Side-chain recognition between a minibinder and an IS110 family transposase

The target, from an IS110 family transposase of Gluconobacter: MSAQTVIGIDVSRDWLDGFCLPEKQRFRFQNSPDGHARLLETLQSMPDDLKVGFEATGGQEWELWRVLIRKGINAVQFPPAQIKAFAFSMGKRAKTDQIDAELIARFMVVRPEA

The starting design, a helical minibinder of 67 residues: PLDLWRVFQAFLDRSKRRFAAEGGPPPDSDPNLDAFGRRFGHDEFIAFLREQARTDPAARAFLEMAQ

Predicted starting complex, target first:
Amino acid sequence: MSAQTVIGIDVSRDWLDGFCLPEKQRFRFQNSPDGHARLLETLQSMPDDLKVGFEATGGQEWELWRVLIRKGINAVQFPPAQIKAFAFSMGKRAKTDQIDAELIARFMVVRPEA
Amino acid sequence: PLDLWRVFQAFLDRSKRRFAAEGGPPPDSDPNLDAFGRRFGHDEFIAFLREQARTDPAARAFLEMAQ
């Protein structure tokens, strides 16, 4: 079976950092209306069955979520505790390593149905 | 497709039961993630996958991805 394109997004106050699988491509856009518009342009150039994922942190991701849903993008939010458990299993240390877009994308491969 | 999520869930479930047996919180409660992750982190996950890979193709695939 061909793999679905998945995009993990690490959402911070100022930035959206993305990592795509299986393509292994990265991008960075501002976490702002202009950055969201550029992200959408990027996503529209990708396969129709793409899936976007990020942590459900209850803040910085709210506008991104609203924009994606309004545009009909297949998006999912994940409980932070699950991603953190996965991070430990994959070799990240809690104190020194940060969860990044690549980890989120790899988590999406493991959990294709959210 | 191989069910990698089932394999990961099995690791977490077994690890939570073991953590409780070692004096940690009950397996159906939220553990302290730092303490849990230090005890049941990468080395424990790899060991779990190697055990399961003898009979489970999903665990074998996961092992190749996680190393």
């Amino acid at each position: 079976m061909s793999a679905q394109t998945v995009i993990g997004i690490d959402v911070s106050r100022d930035w959206l950092d993305g990592f795509c699988l299986p393509e292994k491509q990265r991008f960075r856009f501002q976490n702002s209306p202009d950055g969201h518009a550029r992200l959408l342009e990027t996503l529209q150039s990708m396969p129709d069955d793409l899936k976007v994922g990020f942590e459900a942190t209850g803040g910085q991701e709210w506008e991104l979520w609203r924009v994606l849903i309004r545009k009909g993008i297949n998006a999912v939010q994940f409980p932070p505790a699950q991603i953190k458990a996965f991070a430990f299993s994959m070799g990240k240390r809690a104190k020194t390593d940060q969860i990044d877009a690549e980890l989120i994308a790899r988590f999406m491969v493991v959990r294709p149905e959210a | 497709p191989l069910d990698l999520w089932r394999v990961f869930q099995a690791f977490l479930d077994r690890s939570k039961r073991r953590f409780a047996a070692e004096g940690g919180p009950p397996p159906d409660s939220d553990p302290n993630l730092d303490a849990f992750g230090r005890r049941f982190g990468h080395d424990e996950f790899i060991a779990f996958l190697r055990e399961q890979a003898r009979t489970d193709p999903a665990a074998r695939a996961f092992l190749e991805m996680a190393q």

The site comprised a largely helical stretch of the target from Ala81 to Met90, the following loop, and a patch around Val110. From the binder's first helix, Leu4 rested on target Val110, Trp5 met target Phe107, Val110 and Arg111, and Phe8 lay across target Ala85, Phe86 and Ser89. The second helix faced target Ala81 and Lys84, the third met target Phe88 through Gly91, and the fourth covered target Phe86, Met90 and Val110.

All structures and effects on binding described here were computed predictions, not measurements. Each mutant was made from, and compared with, the best design so far, called the reference, which was initially the starting design.

Judged against the reference, L4E was predicted to confer greatly diminished binding. Leucine in the binder's first helix had lain against target Val110, whereas glutamate only grazed it. Binder Trp5 also lost its backbone hydrogen bond to that valine. New contacts, from Trp5 to target Pro112 and from binder Asp30 to target Lys84, apparently could not compensate for a carboxylate beside a nonpolar patch.

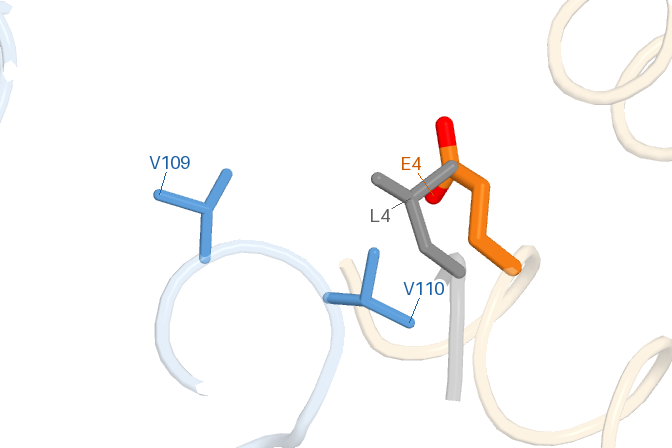
L4E beside target Val109 and Val110, with the old side chain in gray, the new one in orange and the target residues in blue. Dashes in these pictures mark polar contacts in a single prediction; the text goes by what most predictions agree on, which may be fewer bonds.

A66V seemed to diminish the predicted affinity. Alanine and valine at this position in the fourth helix both touched target Met90, but in the mutant, binder Phe62 lost contact with target Phe86 while binder Trp5 reached target Gln82. The bulkier, branched side chain may have shifted the neighboring packing.

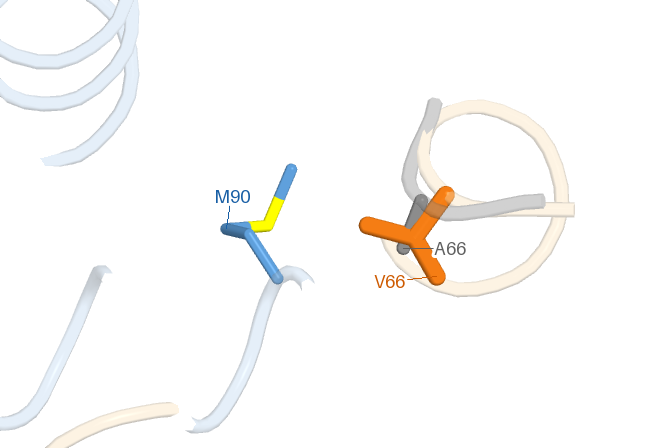
A66V next to target Met90.

Modelled binding of the target deteriorated sharply after L4I. Where leucine had given a defined contact with target Val110, isoleucine left the binder without a reliable placement. Since both are hydrophobic and equal in size, the position probably depended on leucine's shape or its preference for helices, as well as on its nonpolar character.

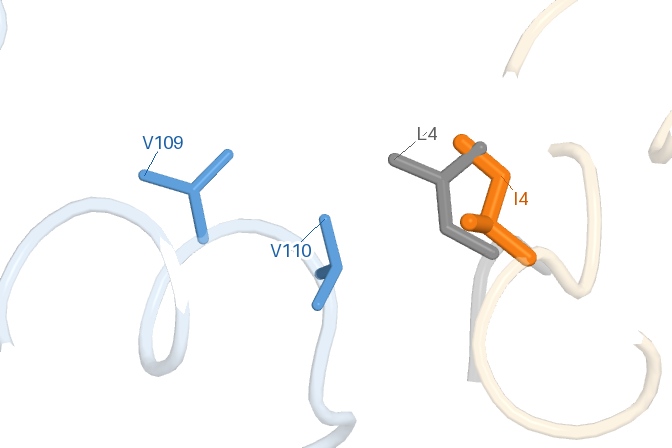
L4I with target Val109 and Val110.

The prediction for G37E was that binding would be severely compromised. Gly37, in the binder's second helix, had only brushed target Phe88, and with glutamate no dependable complex emerged. A glycine that makes little contact can still matter by leaving room, and here it may have allowed the helix to approach the target's aromatic ring.

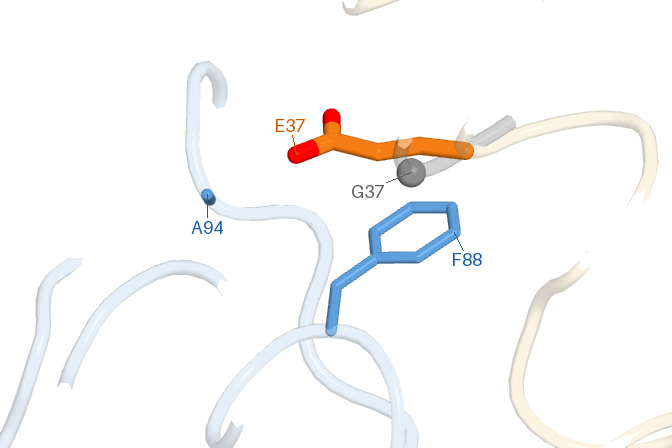
G37E near target Phe88 and Ala94.

The binder bearing F8L was expected to engage the target far less tightly than the reference did. The phenyl ring on the first helix had spanned target Ala85, Phe86 and Ser89, but leucine reached only Phe86. Hydrophobicity alone appeared insufficient where a broad, flat ring had covered the target helix.

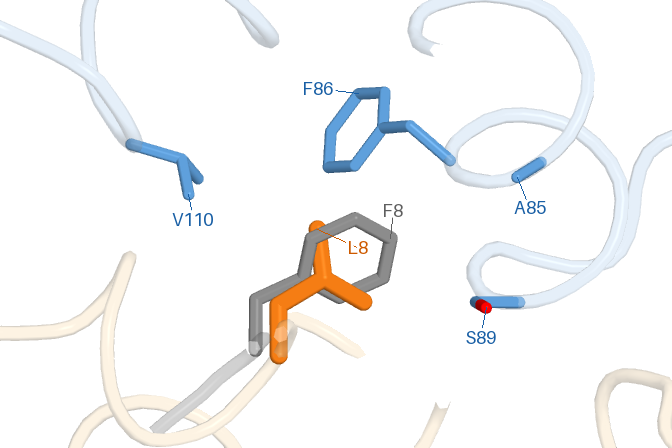
F8L among target Ala85, Phe86, Ser89 and Val110.

The computed interaction between the target and the F62Y mutant suffered badly. Phe62, in the binder's fourth helix, had contacted target Phe86 and Val110, and tyrosine kept only Val110. Binder Phe8 also parted from target Ser89, although binder Trp5 gained target Gln82. The added hydroxyl was plausibly hard to accommodate in this nonpolar cluster.

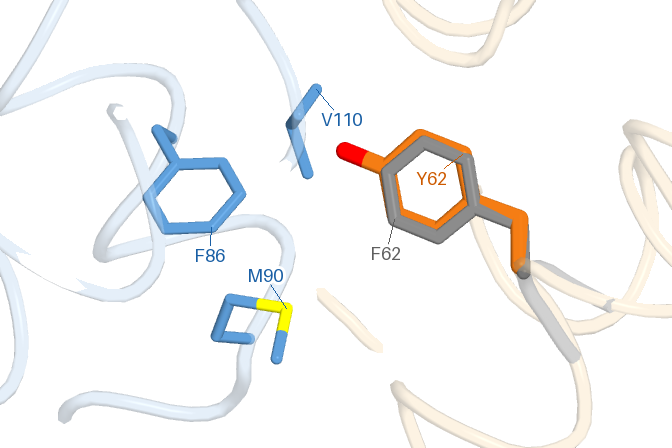
F62Y with target Phe86, Met90 and Val110.

Relative to the reference, F45E conferred much weaker predicted binding. Phe45 in the binder's third helix had leaned on target Ser89, and the glutamate mutant could not be positioned with confidence. Exchanging a large ring for a charge may have disturbed both the interface and the binder's own packing, though there were no trustworthy new contacts to confirm this.

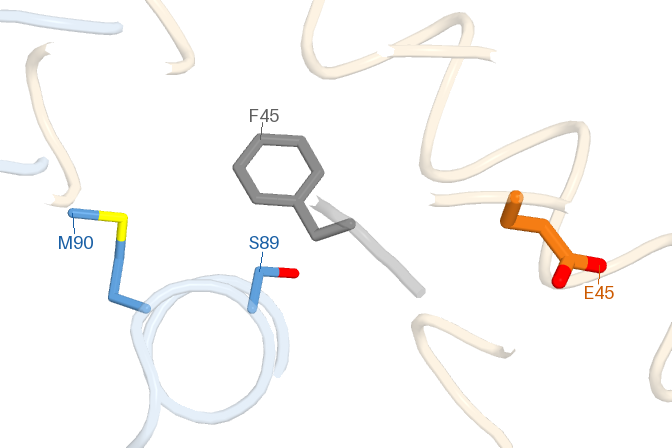
F45E, overlaid on the reference pose, with target Ser89 and Met90.

G37K appeared to reduce the computed affinity greatly. The glancing approach of binder Gly37 to target Phe88 again gave way to an uncertain arrangement of the chains. Because long side chains of opposite charge fared alike, lack of space was a likelier cause than electrostatics.

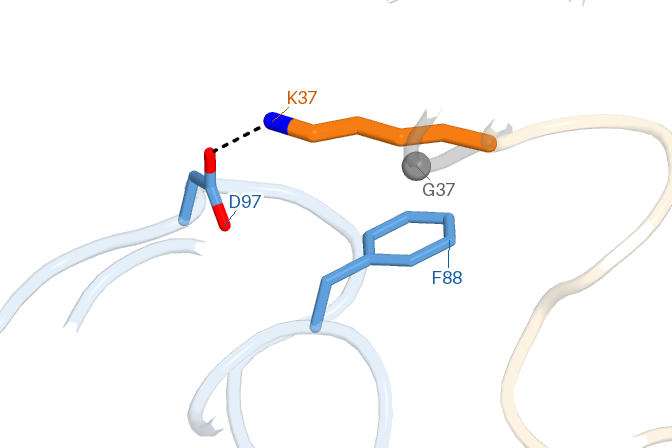
G37K near target Phe88 and Asp97.

After F8N, predicted binding of the target fell steeply. The contacts of binder Phe8 with target Ala85, Phe86 and Ser89 were not replaced by any credible binding mode. Asparagine is short and polar, and presumably supplied neither the reach nor the surface of an aromatic ring.

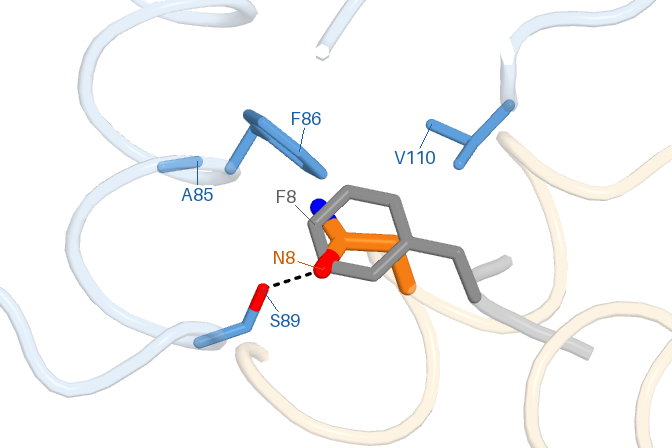
F8N facing target Ala85, Phe86, Ser89 and Val110.

If M65E were made, the computation suggested, binding would be heavily impaired. Met65 in the binder's fourth helix had made only marginal contact with target Met90 and Val110, yet the mutant had no well-determined position on the target. Such light contacts did not explain so large an effect; one possibility was the cost of placing a charge in nonpolar surroundings.

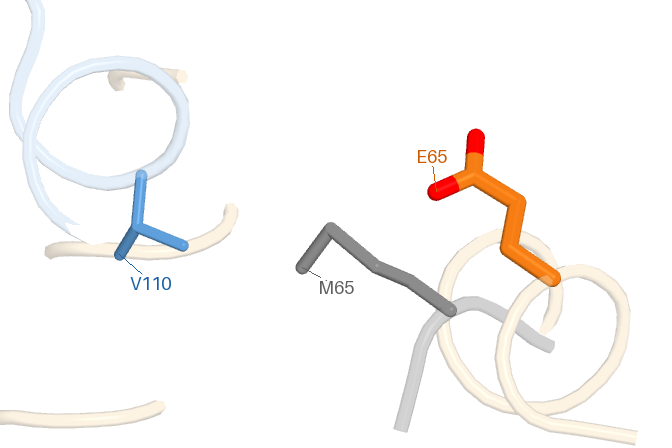
M65E, overlaid on the reference pose, with target Val110.

The binder carrying D34W was predicted to hold the target less tightly than the reference did. Asp34 in the binder's second helix had formed a salt bridge with target Lys84. Tryptophan gave this up and settled against target Phe88, Ala94 and Lys95. The wider contact was apparently worth less than the charge pair it replaced.

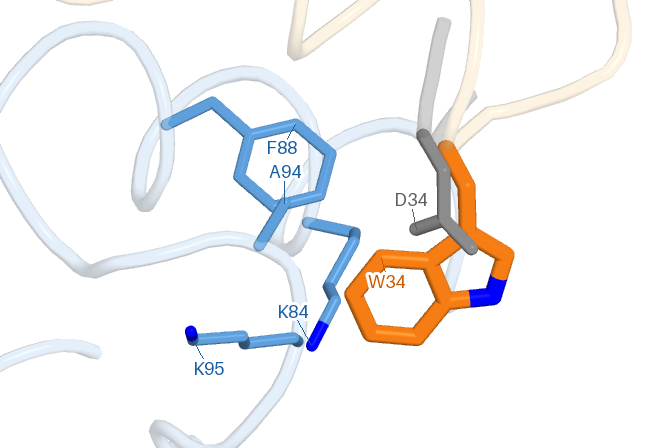
D34W with target Lys84, Phe88, Ala94 and Lys95.

The modelled interaction of the target with the G41A mutant weakened. In the loop before the binder's third helix, glycine and alanine alike only skimmed target Phe88 and Ser89, so the contacts offered no explanation. Glycine permits backbone conformations that are costly for alanine, and the loop may have relied on one.

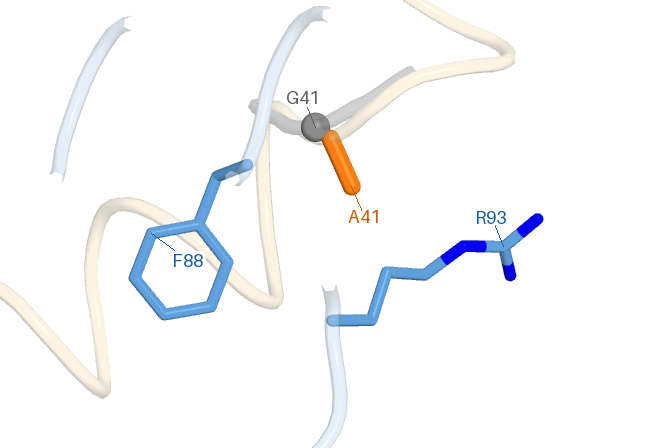
G41A near target Phe88 and Arg93.

Compared with the reference, still the starting design, F8M gave greatly diminished predicted binding. Like leucine, methionine retained target Phe86 but lost Ala85 and Ser89, and a new contact between binder Trp5 and target Gln82 did not make up the difference. A flexible nonpolar chain seemed a poor substitute for a rigid ring.

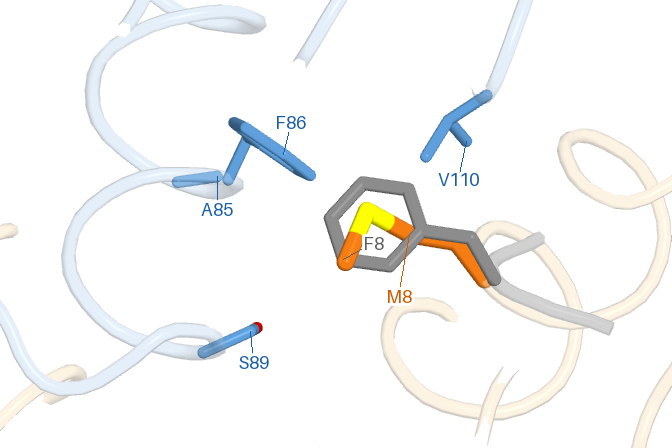
F8M among target Ala85, Phe86, Ser89 and Val110.

H42R seemed to enhance the predicted affinity, and this mutant became the reference. At the start of the binder's third helix, arginine preserved the backbone-to-backbone hydrogen bond with target Phe88 and the contacts with Met90 and Gly91, while losing histidine's hydrogen bond to the backbone of target Ser89. Elsewhere, binder Asp30 gained a salt bridge with target Lys84. That pairing may have contributed, since the contacts of the arginine itself did not account for the gain.

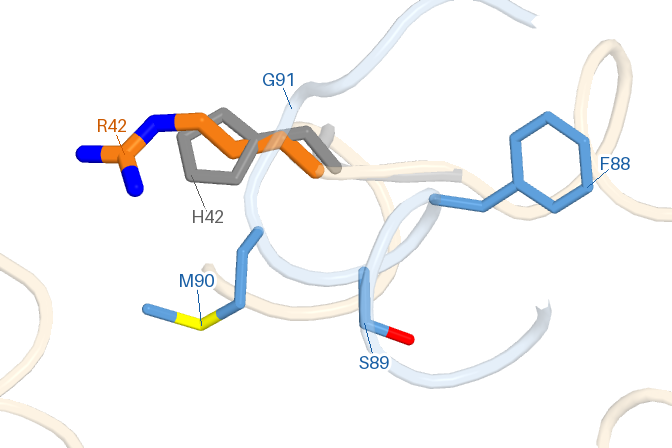
H42R alongside target Phe88, Ser89, Met90 and Gly91.

Computed binding improved when F8Y was added to H42R, and the double mutant became the reference. In the preceding reference, binder Phe8 had touched target Phe86 and Ser89. Tyrosine kept these contacts and added hydrogen bonds to Ser89 and to the backbone of target Ala85 and Phe86. Meanwhile binder Leu33 replaced binder Leu12 against Ala85. The likely advantage was a ring that preserved the packing while delivering a hydroxyl to polar partners, which tyrosine at binder position 62 had not found on the target.

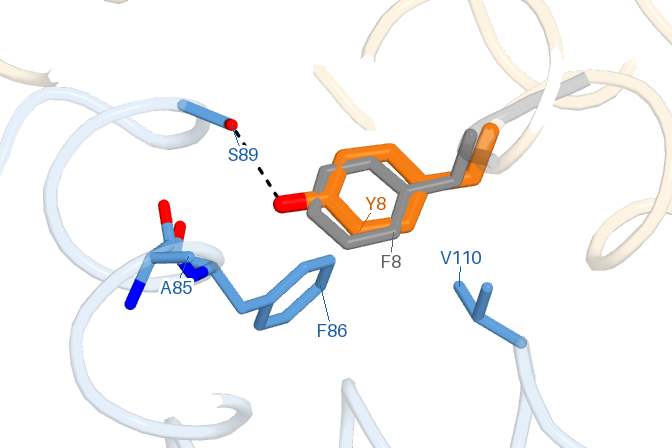
F8Y with target Ala85, Phe86, Ser89 and Val110.

With Y8H, binding was expected to be compromised relative to the new reference. Histidine still lay against target Phe86 and Ser89 and hydrogen-bonded to the serine, but the bonds to the target backbone disappeared. Contact with target Ala85 passed back from binder Leu33 to Leu12, and binder Trp5 gained target Pro112. The smaller ring probably could not reach as far as the tyrosine hydroxyl, and Tyr8 was retained.

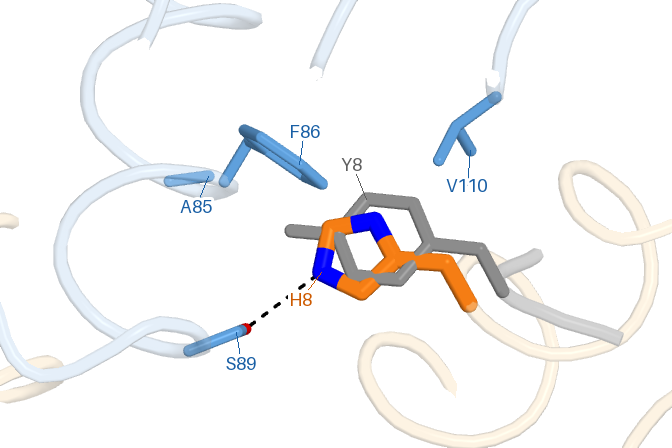
Y8H facing target Ala85, Phe86, Ser89 and Val110.

The binder bearing D34S was modelled as engaging the target less tightly than the reference did. Serine made only faint contact with target Phe88, and target Lys84 lost its salt bridges to binder positions 34 and 30. A small neutral residue and a large one had now both fallen short of aspartate, suggesting that its charge was the important property.

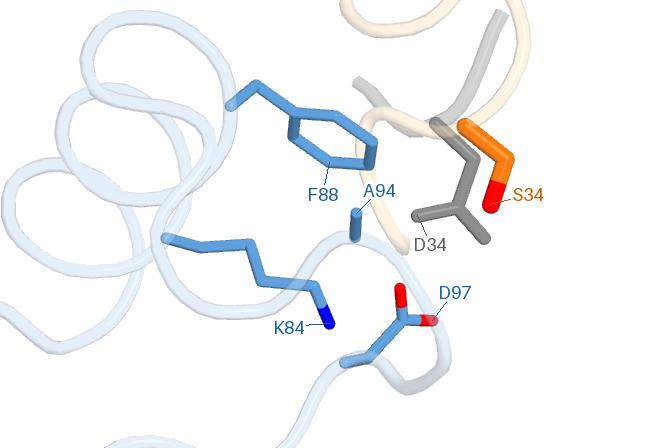
D34S near target Lys84, Phe88, Ala94 and Asp97.

The best design overall was H42R+F8Y, which was predicted, with a confidently modelled interface, to bind far better than the starting design.

Its sequence: PLDLWRVYQAFLDRSKRRFAAEGGPPPDSDPNLDAFGRRFGRDEFIAFLREQARTDPAARAFLEMAQ

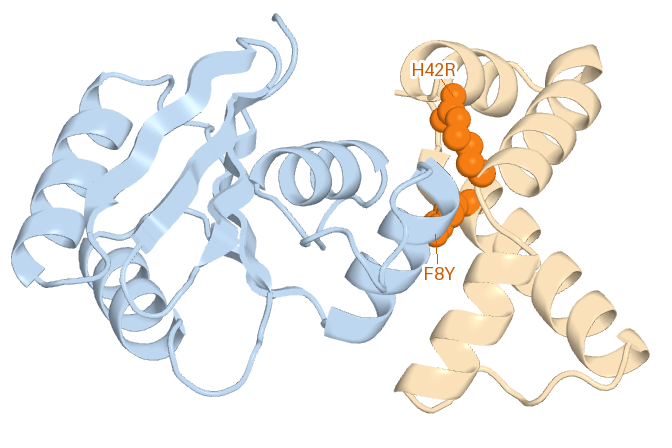
The whole final complex, with the target in pale blue, the binder in pale orange and the side chains changed by H42R+F8Y as orange spheres.

The predictions favored a binder that covered the target's nonpolar surface with closely fitting side chains and placed polar groups where partners awaited them. At binder position 8 this meant an aromatic ring, best of all tyrosine, against target Ala85, Phe86 and Ser89. Around target Val110 it meant leucine at binder position 4 and phenylalanine at 62, together with Trp5, which was never varied. Along target Phe88 to Gly91, arginine was preferred to histidine at binder position 42, with Phe45, Met65 and a small Ala66 retained. Target Lys84 was best served by aspartate at binder position 34, accompanied by Asp30.

The same predictions argued against glutamate at binder positions 4, 45 and 65, beta-branched residues at 4 and 66, nonaromatic residues at 8, tyrosine at 62 and loss of the charge at 34. They also favored keeping the binder's glycines at 37 and 41, where the absence of a side chain probably provided room and backbone freedom beside target Phe88.